The starting design is an antibody Fv that sits against a largely helical, acidic surface of a ferritin-like protein from the Terrabacteria group. All structures and binding outcomes described here are computed, and none is measured.

Target sequence: MKLEKEFNEYLADMAVLSIKISNLHWNVVGKNFLAVHKYTEAEYEKAQERMDEVAELIRMFGLVPASTMAEYLQLAHVKEVPSKQYTCAEVLDTLLSDLELVRKTATDLRNAADEEGWFSTVDLLEDHVNDYNKQIWMIKAMLTE

Starting design: VH: QVQLQQSRAELARPGASVKMSCKASGYTFTKARMQWVKQRPGQALEWIGYIEPEDGKTKNNQKFKDKATLTADKSSSTAYMQLSSLTSDDSAVYYCARGGGGFNYWGQGTTLTVSS VL: DIVLTQSPAILSVTPGDSVSLSCRASQSIGDNLHWYQQRSHESPRLLITYATKLKSGIPSRFSGNGSGTDFTLNINSVETEDFGMYFCQQRSNKIWTFGGGTKLEIK

Predicted structure:
């Protein structure tokens, strides 16, 4: 299947990001704790949903998605961060950077799927890109002094 | 080479129905949506709706929900649009087009004239 | 519904001029904006997908930019075959809308 590698890399990004946002969610400290703690909860839930959607997309092409933590760590472009305390600003900056990375990946895949005429894949990735745009806007608003 | 060949011009009276066709070739008919677009003389393009030929699912612009019925025949790679309860406002060129995000291939258009 | 407003309605130019056509969305549509050319008595032809991606086979004198609400189609050094109508189109929630068009005509 064309683009199989690229879809598995995106799947891996969702899987790694799900855990990375959980780390940030558990370990955030600071004045804005409640808002950032609640925001990051919504964000790792979204990463989990996208992971499932992308894995099932690969299944619908008749392929077996990457399904192990070892594969995800090898495939992902999203990089983990250490287990430690993070300020609210550090959490938001880290998440902003990651969302910009995965938005680009989703945009590139949407464009490639559009060239192939894969309308269901285009629909899914358009939804992801629109969500990333909203998420990035919200983080930038929270980072504005 | 992707081609969309539309049926011949239609002349109809008010209150009638017409059914026009769009025959696809040069690609796998069931892998792309077929879109329908209206253009009145000297006016902008107006999206009518689409059909997904694999399972027959459709979505119409709400303006056309009771006006246009979209169907497809997988065995002949042909999409159809039926326009009902015709009025003079239905006089236009109607296009079929292939695509999801952007419409990358278009038929030649079918002119419908509704006159009393 | 999202409204696309194109300006100017008519643009008169001499071959060799460079021009910009504007499309404005009533609310943010990200990059989900497509550009079409329609010559007299012809079907529309897709020029640009997703605001900036030039369709294969379209001359490089065409380019697009913008995101959110403000989009531009650029034609560098207009040629005689470029005269005609230009439409923008957006998609959201599986609903497509077109702009009213800009007529590019010879001065």
């Amino acid at each position: 299947m064309k683009l199989e590698k690229e879809f598995n890399e995106y799947l891996a990004d969702m899987a790694v990001l799900s855990i990375k946002i959980s780390n940030l969610h558990w370990n955030v400290v600071g004045k804005n704790f409640l808002a950032v703690h609640k925001y990051t909860e919504a964000e790792y839930e979204k990463a989990q949903e996208r992971m499932d959607e992308v894995a099932e997309l690969i299944r619908m092409f008749g392929l077996v998605p990457a399904s192990t933590m070892a594969e995800y760590l090898q495939l992902a472009h999203v990089k983990e961060v250490p287990s430690k305390q993070y300020t609210c600003a550090e959490v938001l900056d880290t998440l902003l950077s990651d969302l910009e990375l995965v938005r680009k990946t989703a945009t590139d895949l949407r464009n490639a799927a559009d060239e192939e005429g894969w309308f269901s894949t285009v629909d899914l990735l358009e939804d992801h890109v629109n969500d990333y745009n909203k998420q990035i806007w919200m983080i930038k608003a929270m980072l504005t002094e | 080479q992707v081609q969309l060949q539309q049926s011949r011009a239609e002349l109809a009276r008010p209150g009638a129905s017409v059914k026009m066709s769009c025959k696809a070739s040069g690609y796998t008919f069931t892998k792309a949506r077929m879109q329908w677009v209206k253009q009145r003389p000297g006016q902008a393009l107006e999206w009518i709706g689409y059909i997904e030929p694999e399972d027959g699912k459709t979505k119409n612009n709400q303006k056309f929900k009771d006006k246009a019925t979209l169907t497809a025949d997988k065995s002949s790679s042909t999409a159809y649009m039926q326009l009902s309860s015709l009025t003079s406002d239905d006089s236009a060129v109607y296009y079929c087009a292939r695509g999801g995000g952007g419409f990358n291939y278009w038929g030649q258009g079918t002119t419908l004239t509704v006159s009393s | 519904d999202i409204v696309l407003t194109q300006s100017p309605a008519i643009l008169s130019v001499t071959p060799g001029d460079s021009v910009s056509l504007s499309c404005r969305a009533s609310q943010s549509i990200g990059d989900n904006l497509h550009w079409y050319q329609q010559r007299s008595h012809e079907s529309p032809r897709l020029l640009i997908t997703y605001a900036t991606k030039l369709k294969s086979g379209i001359p490089s004198r065409f380019s697009g930019n913008g995101s959110g609400t403000d989009f531009t189609l650029n034609i560098n050094s207009v040629e005689t075959e470029d005269f005609g109508m230009y439409f923008c189109q957006q998609r959201s929630n599986k609903i497509w809308t077109f702009g009213g068009g800009t007529k590019l005509e010879i001065k």

Residues are numbered sequentially along each chain. Light-chain K53, R91 and K94 form salt bridges with the target's acidic E115, D123 and E126, and light-chain D31 pairs with target R110. Light-chain Y50 lies across target R110, D114 and E126, hydrogen-bonding to the last. Heavy-chain R33 rests against target F119 and pairs with D123, while the backbone of heavy-chain G101 hydrogen-bonds to target D114.

## Trial 1: T30P + K53F

Heavy-chain T30P + light-chain K53F leaves computed binding about level. Neither threonine nor proline at heavy-chain position 30 steadily contacts the target. In CDR-L2, phenylalanine trades the lysine's salt bridge with target E115 for a faint contact with N111, suggesting that this bridge is dispensable. The starting design remains the baseline.

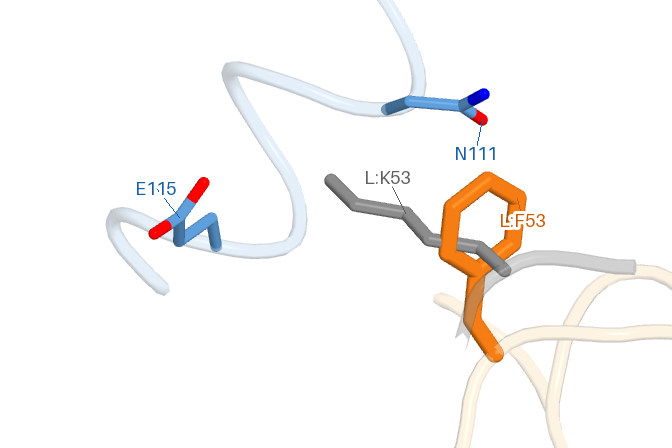
Light-chain K53F is shown with the old side chain in gray, the new one in orange, and target N111 and E115 in blue. Throughout, dashed lines are the polar contacts of just the one model drawn; a bond that most other predictions lack is treated as absent in the text.

## Trial 2: A32S + G102A

With heavy-chain A32S + G102A, computed binding goes up sharply. In CDR-H1, A32 only grazes target F119, whereas serine lies against G117 and hydrogen-bonds to its backbone. In CDR-H3, A102 turns the glycine's marginal contact with target D114 into a backbone hydrogen bond.

Heavy-chain K31 also gains contact with target W118 and a backbone-to-backbone bond with F119, and heavy-chain R98 bonds to the backbone of target E115. This network plausibly explains the gain, though neither mutation can be credited alone. Both enter the baseline.

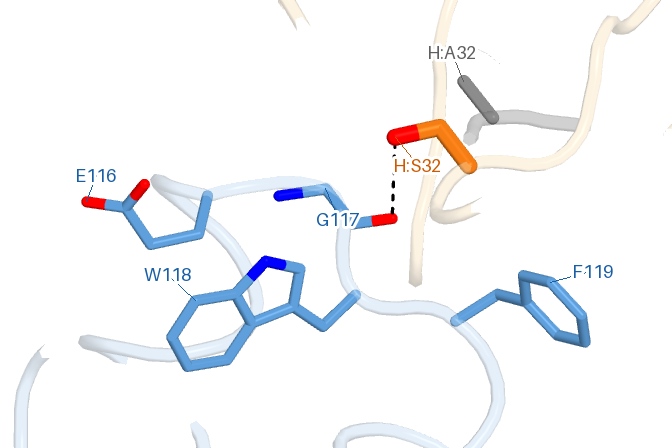
Heavy-chain A32S appears beside target E116, G117, W118 and F119.

## Trial 3: R33H

Heavy-chain R33H is predicted to be advantageous and is carried forward. Histidine keeps this CDR-H1 position against target F119 but gives up the salt bridge with D123. Light-chain W96 now meets target F119, while heavy-chain E52 leaves it and heavy-chain K31 loses its recent contacts. A shorter side chain may fit better around the phenylalanine, although these mixed changes do not fully explain the gain.

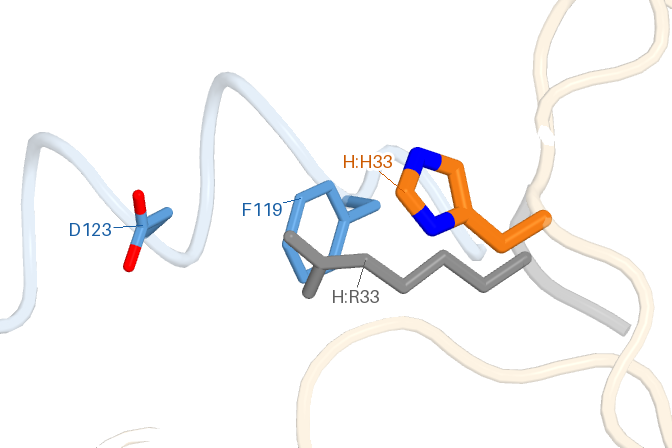
Heavy-chain R33H is drawn with target F119 and D123.

## Trial 4: G100A + Y50R

Computed binding goes down steeply with heavy-chain G100A + light-chain Y50R, and the pair is discarded. The variant cannot be placed reliably, so its contacts are unknown. In the baseline, the CDR-H3 glycine skims target D114, G117, F119 and V122, perhaps leaving little room for a side chain. The CDR-L2 mutation removes an aromatic ring and could bring positive charge near target R110. Either change may be responsible.

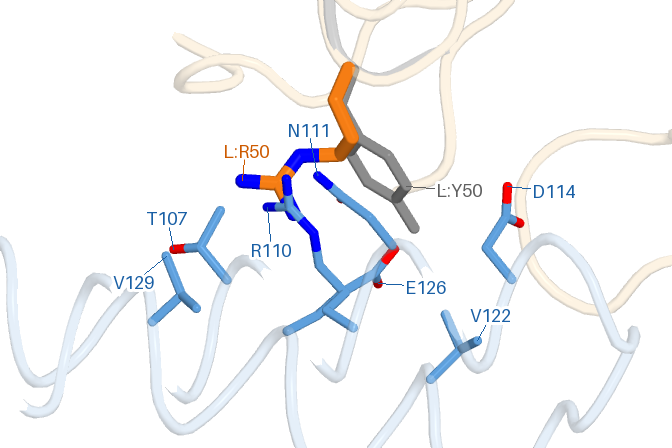
Light-chain Y50R is laid onto the earlier design's pose, among target residues including R110, D114 and E126.

## Trial 5: S92R

Light-chain S92R is predicted to be very damaging. The CDR-L3 serine has no lasting target contact, and arginine merely brushes target N130. Light-chain K94 loses its salt bridge with target D127 and settles against D123, while light-chain Y50 loses packing against target E126 and gains a hydrogen bond to D114. The bulky cation seems to disturb its neighbours for little return. The baseline stands.

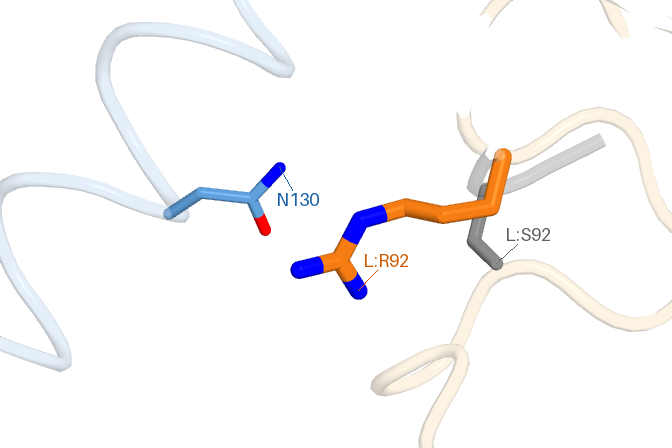
Light-chain S92R is shown near target N130.

## Trial 6: S56R

Light-chain S56R is predicted to be tolerated, with no clear gain, and is not adopted. The CDR-L2 serine makes no consistent contact, and arginine only just reaches target E115. Positive charge at the rim apparently adds little without a salt bridge.

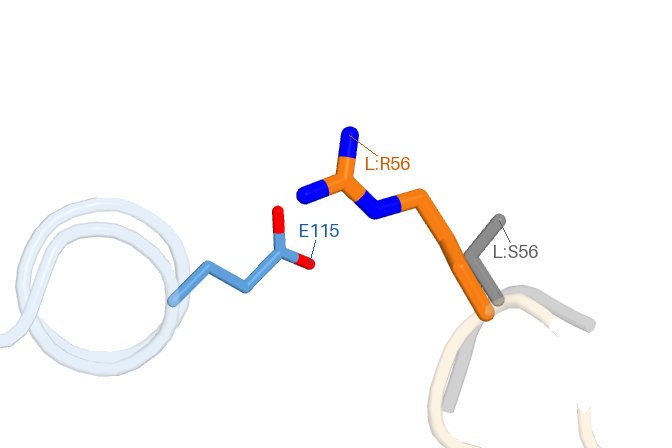
Light-chain S56R appears with target E115.

## Trial 7: F103L

With heavy-chain F103L, computed binding goes down, so phenylalanine stays. Neither residue steadily touches the target, but neighbouring heavy-chain N104 loses its hydrogen bond to the backbone of target E115. The ring may support the shape of CDR-H3, though the contacts alone do not establish a cause.

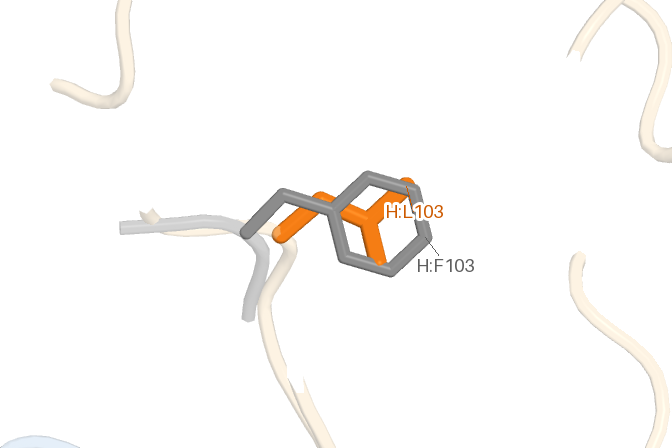
Heavy-chain F103L is shown with no target residue close enough to draw.

## Trial 8: N32D

Light-chain N32D sends computed binding far down and is rejected. The CDR-L1 asparagine hydrogen-bonds to target E126, whereas aspartate places a negative charge beside that carboxylate. Because the two side chains are similar in size, exchanging a hydrogen-bond donor for a repelling charge is the likely cause.

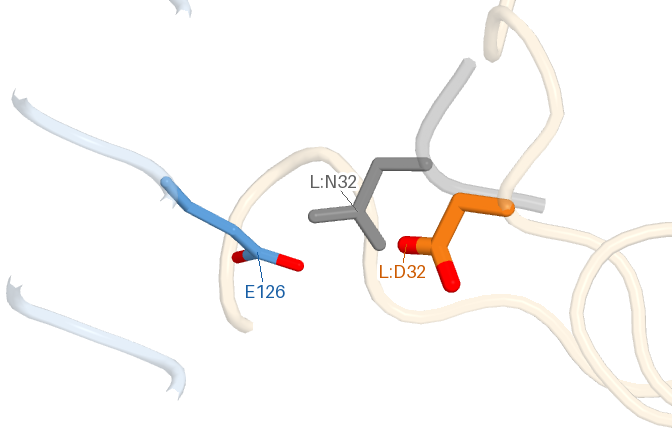
Light-chain N32D is drawn beside target E126.

## Trial 9: Y50S + N32F

The combination of heavy-chain Y50S + light-chain N32F is predicted to be severely damaging. In CDR-H2, serine loses the tyrosine's contact with target F119. In CDR-L1, phenylalanine lies against target E126 but cannot supply the asparagine's hydrogen bond. Both losses could matter, and the baseline is unchanged.

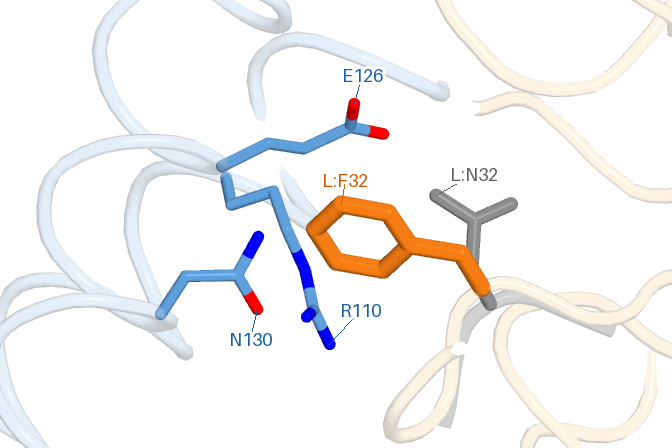
Light-chain N32F appears among target R110, E126 and N130.

## Trial 10: N104Q + N32D

For heavy-chain N104Q + light-chain N32D, computed binding goes down markedly, and neither is kept. The CDR-H3 asparagine bonds to the backbone of target D114 and E115, while glutamine rests against both and bonds only to D114. Light-chain D32 again faces the like charge of target E126. Since N32D alone causes a large predicted loss, the effect of N104Q remains unclear.

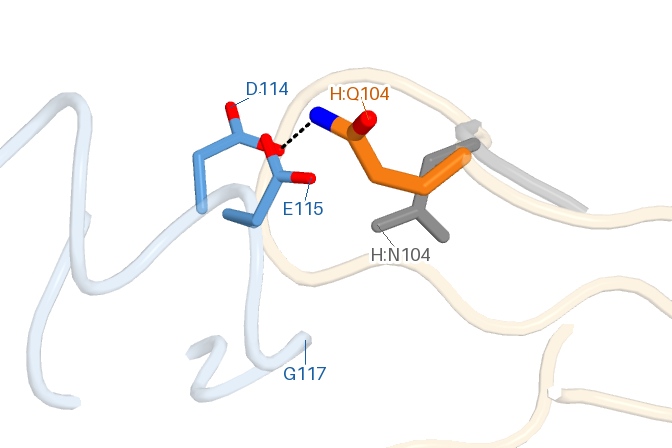
Heavy-chain N104Q is shown with target D114, E115 and G117.

## Trial 11: H33S

Computed binding goes up with heavy-chain H33S, which joins the baseline. Serine, like histidine, sits against target F119. Heavy-chain K31 recovers its backbone bond with target F119, and also meets F61 and hydrogen-bonds to the backbone of M60. The smaller side chain may let CDR-H1 settle more closely, consistent with the progression from arginine through histidine to serine.

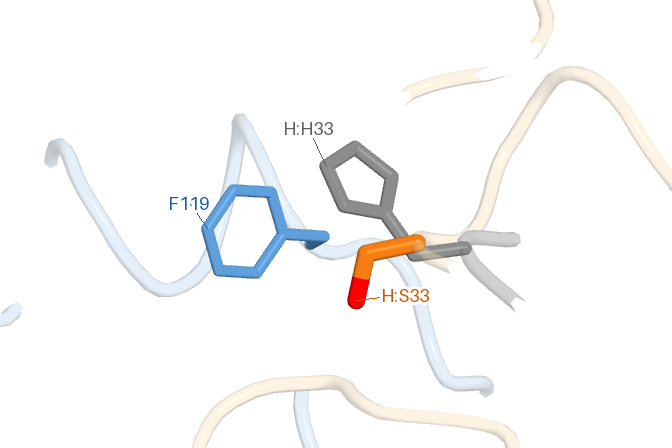
Heavy-chain H33S is drawn next to target F119.

## Trial 12: R98Q + S92N

Heavy-chain R98Q + light-chain S92N is predicted to be damaging and is set aside. The CDR-H3 arginine hydrogen-bonds to the backbone of target E115 and E116, whereas the shorter glutamine only grazes E116 and G117. Heavy-chain N104 also loses its bond to target E115. Light-chain position 92 has no regular contact either way, so the contacts point toward R98Q, but an indirect effect of S92N remains possible.

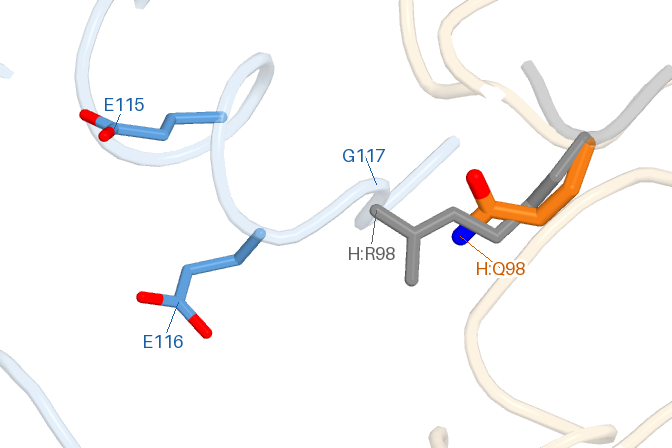
Heavy-chain R98Q appears alongside target E115, E116 and G117.

## Trial 13: N104G + K53R

Computed binding holds roughly steady with heavy-chain N104G + light-chain K53R, and the baseline is retained. Arginine preserves the lysine's contact with target N111 and its salt bridge with E115. Glycine forfeits the asparagine's bonds to the backbone of target D114 and E115, so either these contribute little or K53R offsets their loss.

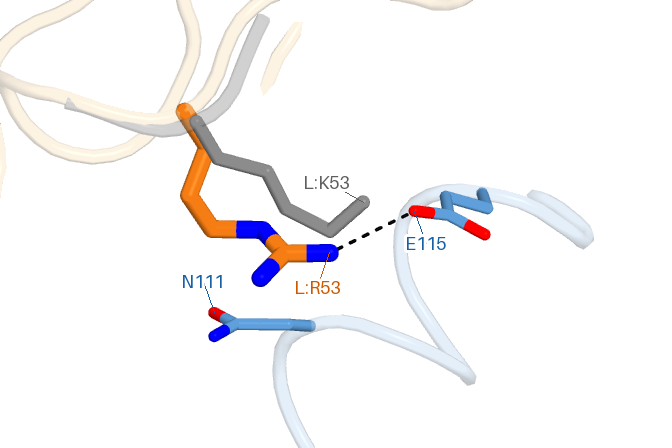
Light-chain K53R is shown with target N111 and E115.

## Trial 14: Y50D + G100M

Heavy-chain Y50D + G100M is predicted to be highly damaging and is dropped. No dependable bound arrangement emerges, so any explanation is tentative. Aspartate replaces the ring that meets target F119 with a negative charge near an acidic surface, and methionine may crowd the spot where glycine approaches the target.

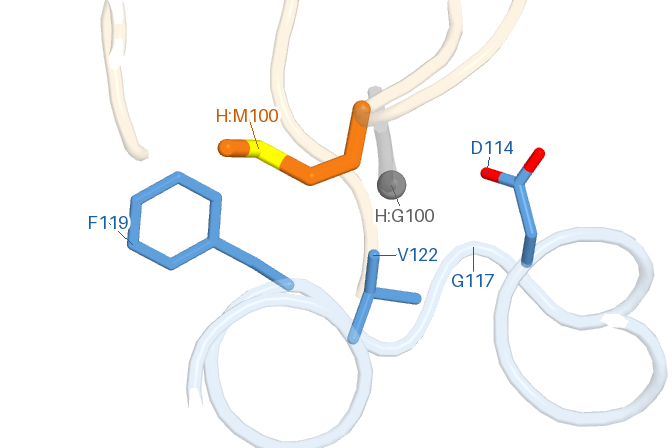
Heavy-chain G100M is drawn with target D114, G117, F119 and V122.

## The resulting design

The best design overall carries heavy-chain A32S + R33S + G102A with the original light chain, and its computed binding is far above that of the start.

Final design: VH: QVQLQQSRAELARPGASVKMSCKASGYTFTKSSMQWVKQRPGQALEWIGYIEPEDGKTKNNQKFKDKATLTADKSSSTAYMQLSSLTSDDSAVYYCARGGGAFNYWGQGTTLTVSS VL: DIVLTQSPAILSVTPGDSVSLSCRASQSIGDNLHWYQQRSHESPRLLITYATKLKSGIPSRFSGNGSGTDFTLNINSVETEDFGMYFCQQRSNKIWTFGGGTKLEIK

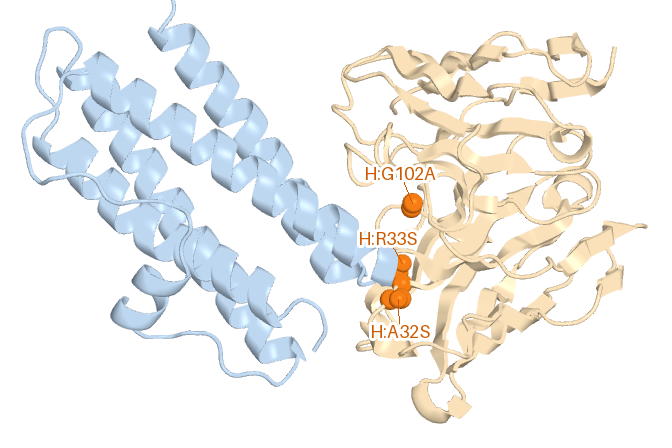
The whole final complex shows the target in pale blue, the binder in pale orange, and side chains that differ from the start as orange spheres.

The predictions favor a heavy chain that hydrogen-bonds along target D114 to F119, largely to its backbone. Small residues suit this role: serine at heavy-chain 32 and 33 and alanine at 102, alongside the long donors K31 and R98. Heavy-chain Y50 and light-chain W96 give target F119 aromatic partners. On the light chain, the favored pattern is neutral donors, N32 and Y50, facing target E126, with cationic R91 and K94 serving the acidic patch at target D123, E126 and D127. Light-chain D31 complements target R110.

The predictions argue against negative charge beside target E126, arginine at light-chain 92 and leucine in place of heavy-chain F103. Paired mutations suggest, less certainly, keeping heavy-chain G100, heavy-chain R98 and Y50 of both chains. Heavy-chain 30 and 104 and light-chain 53 and 56 appear more permissive.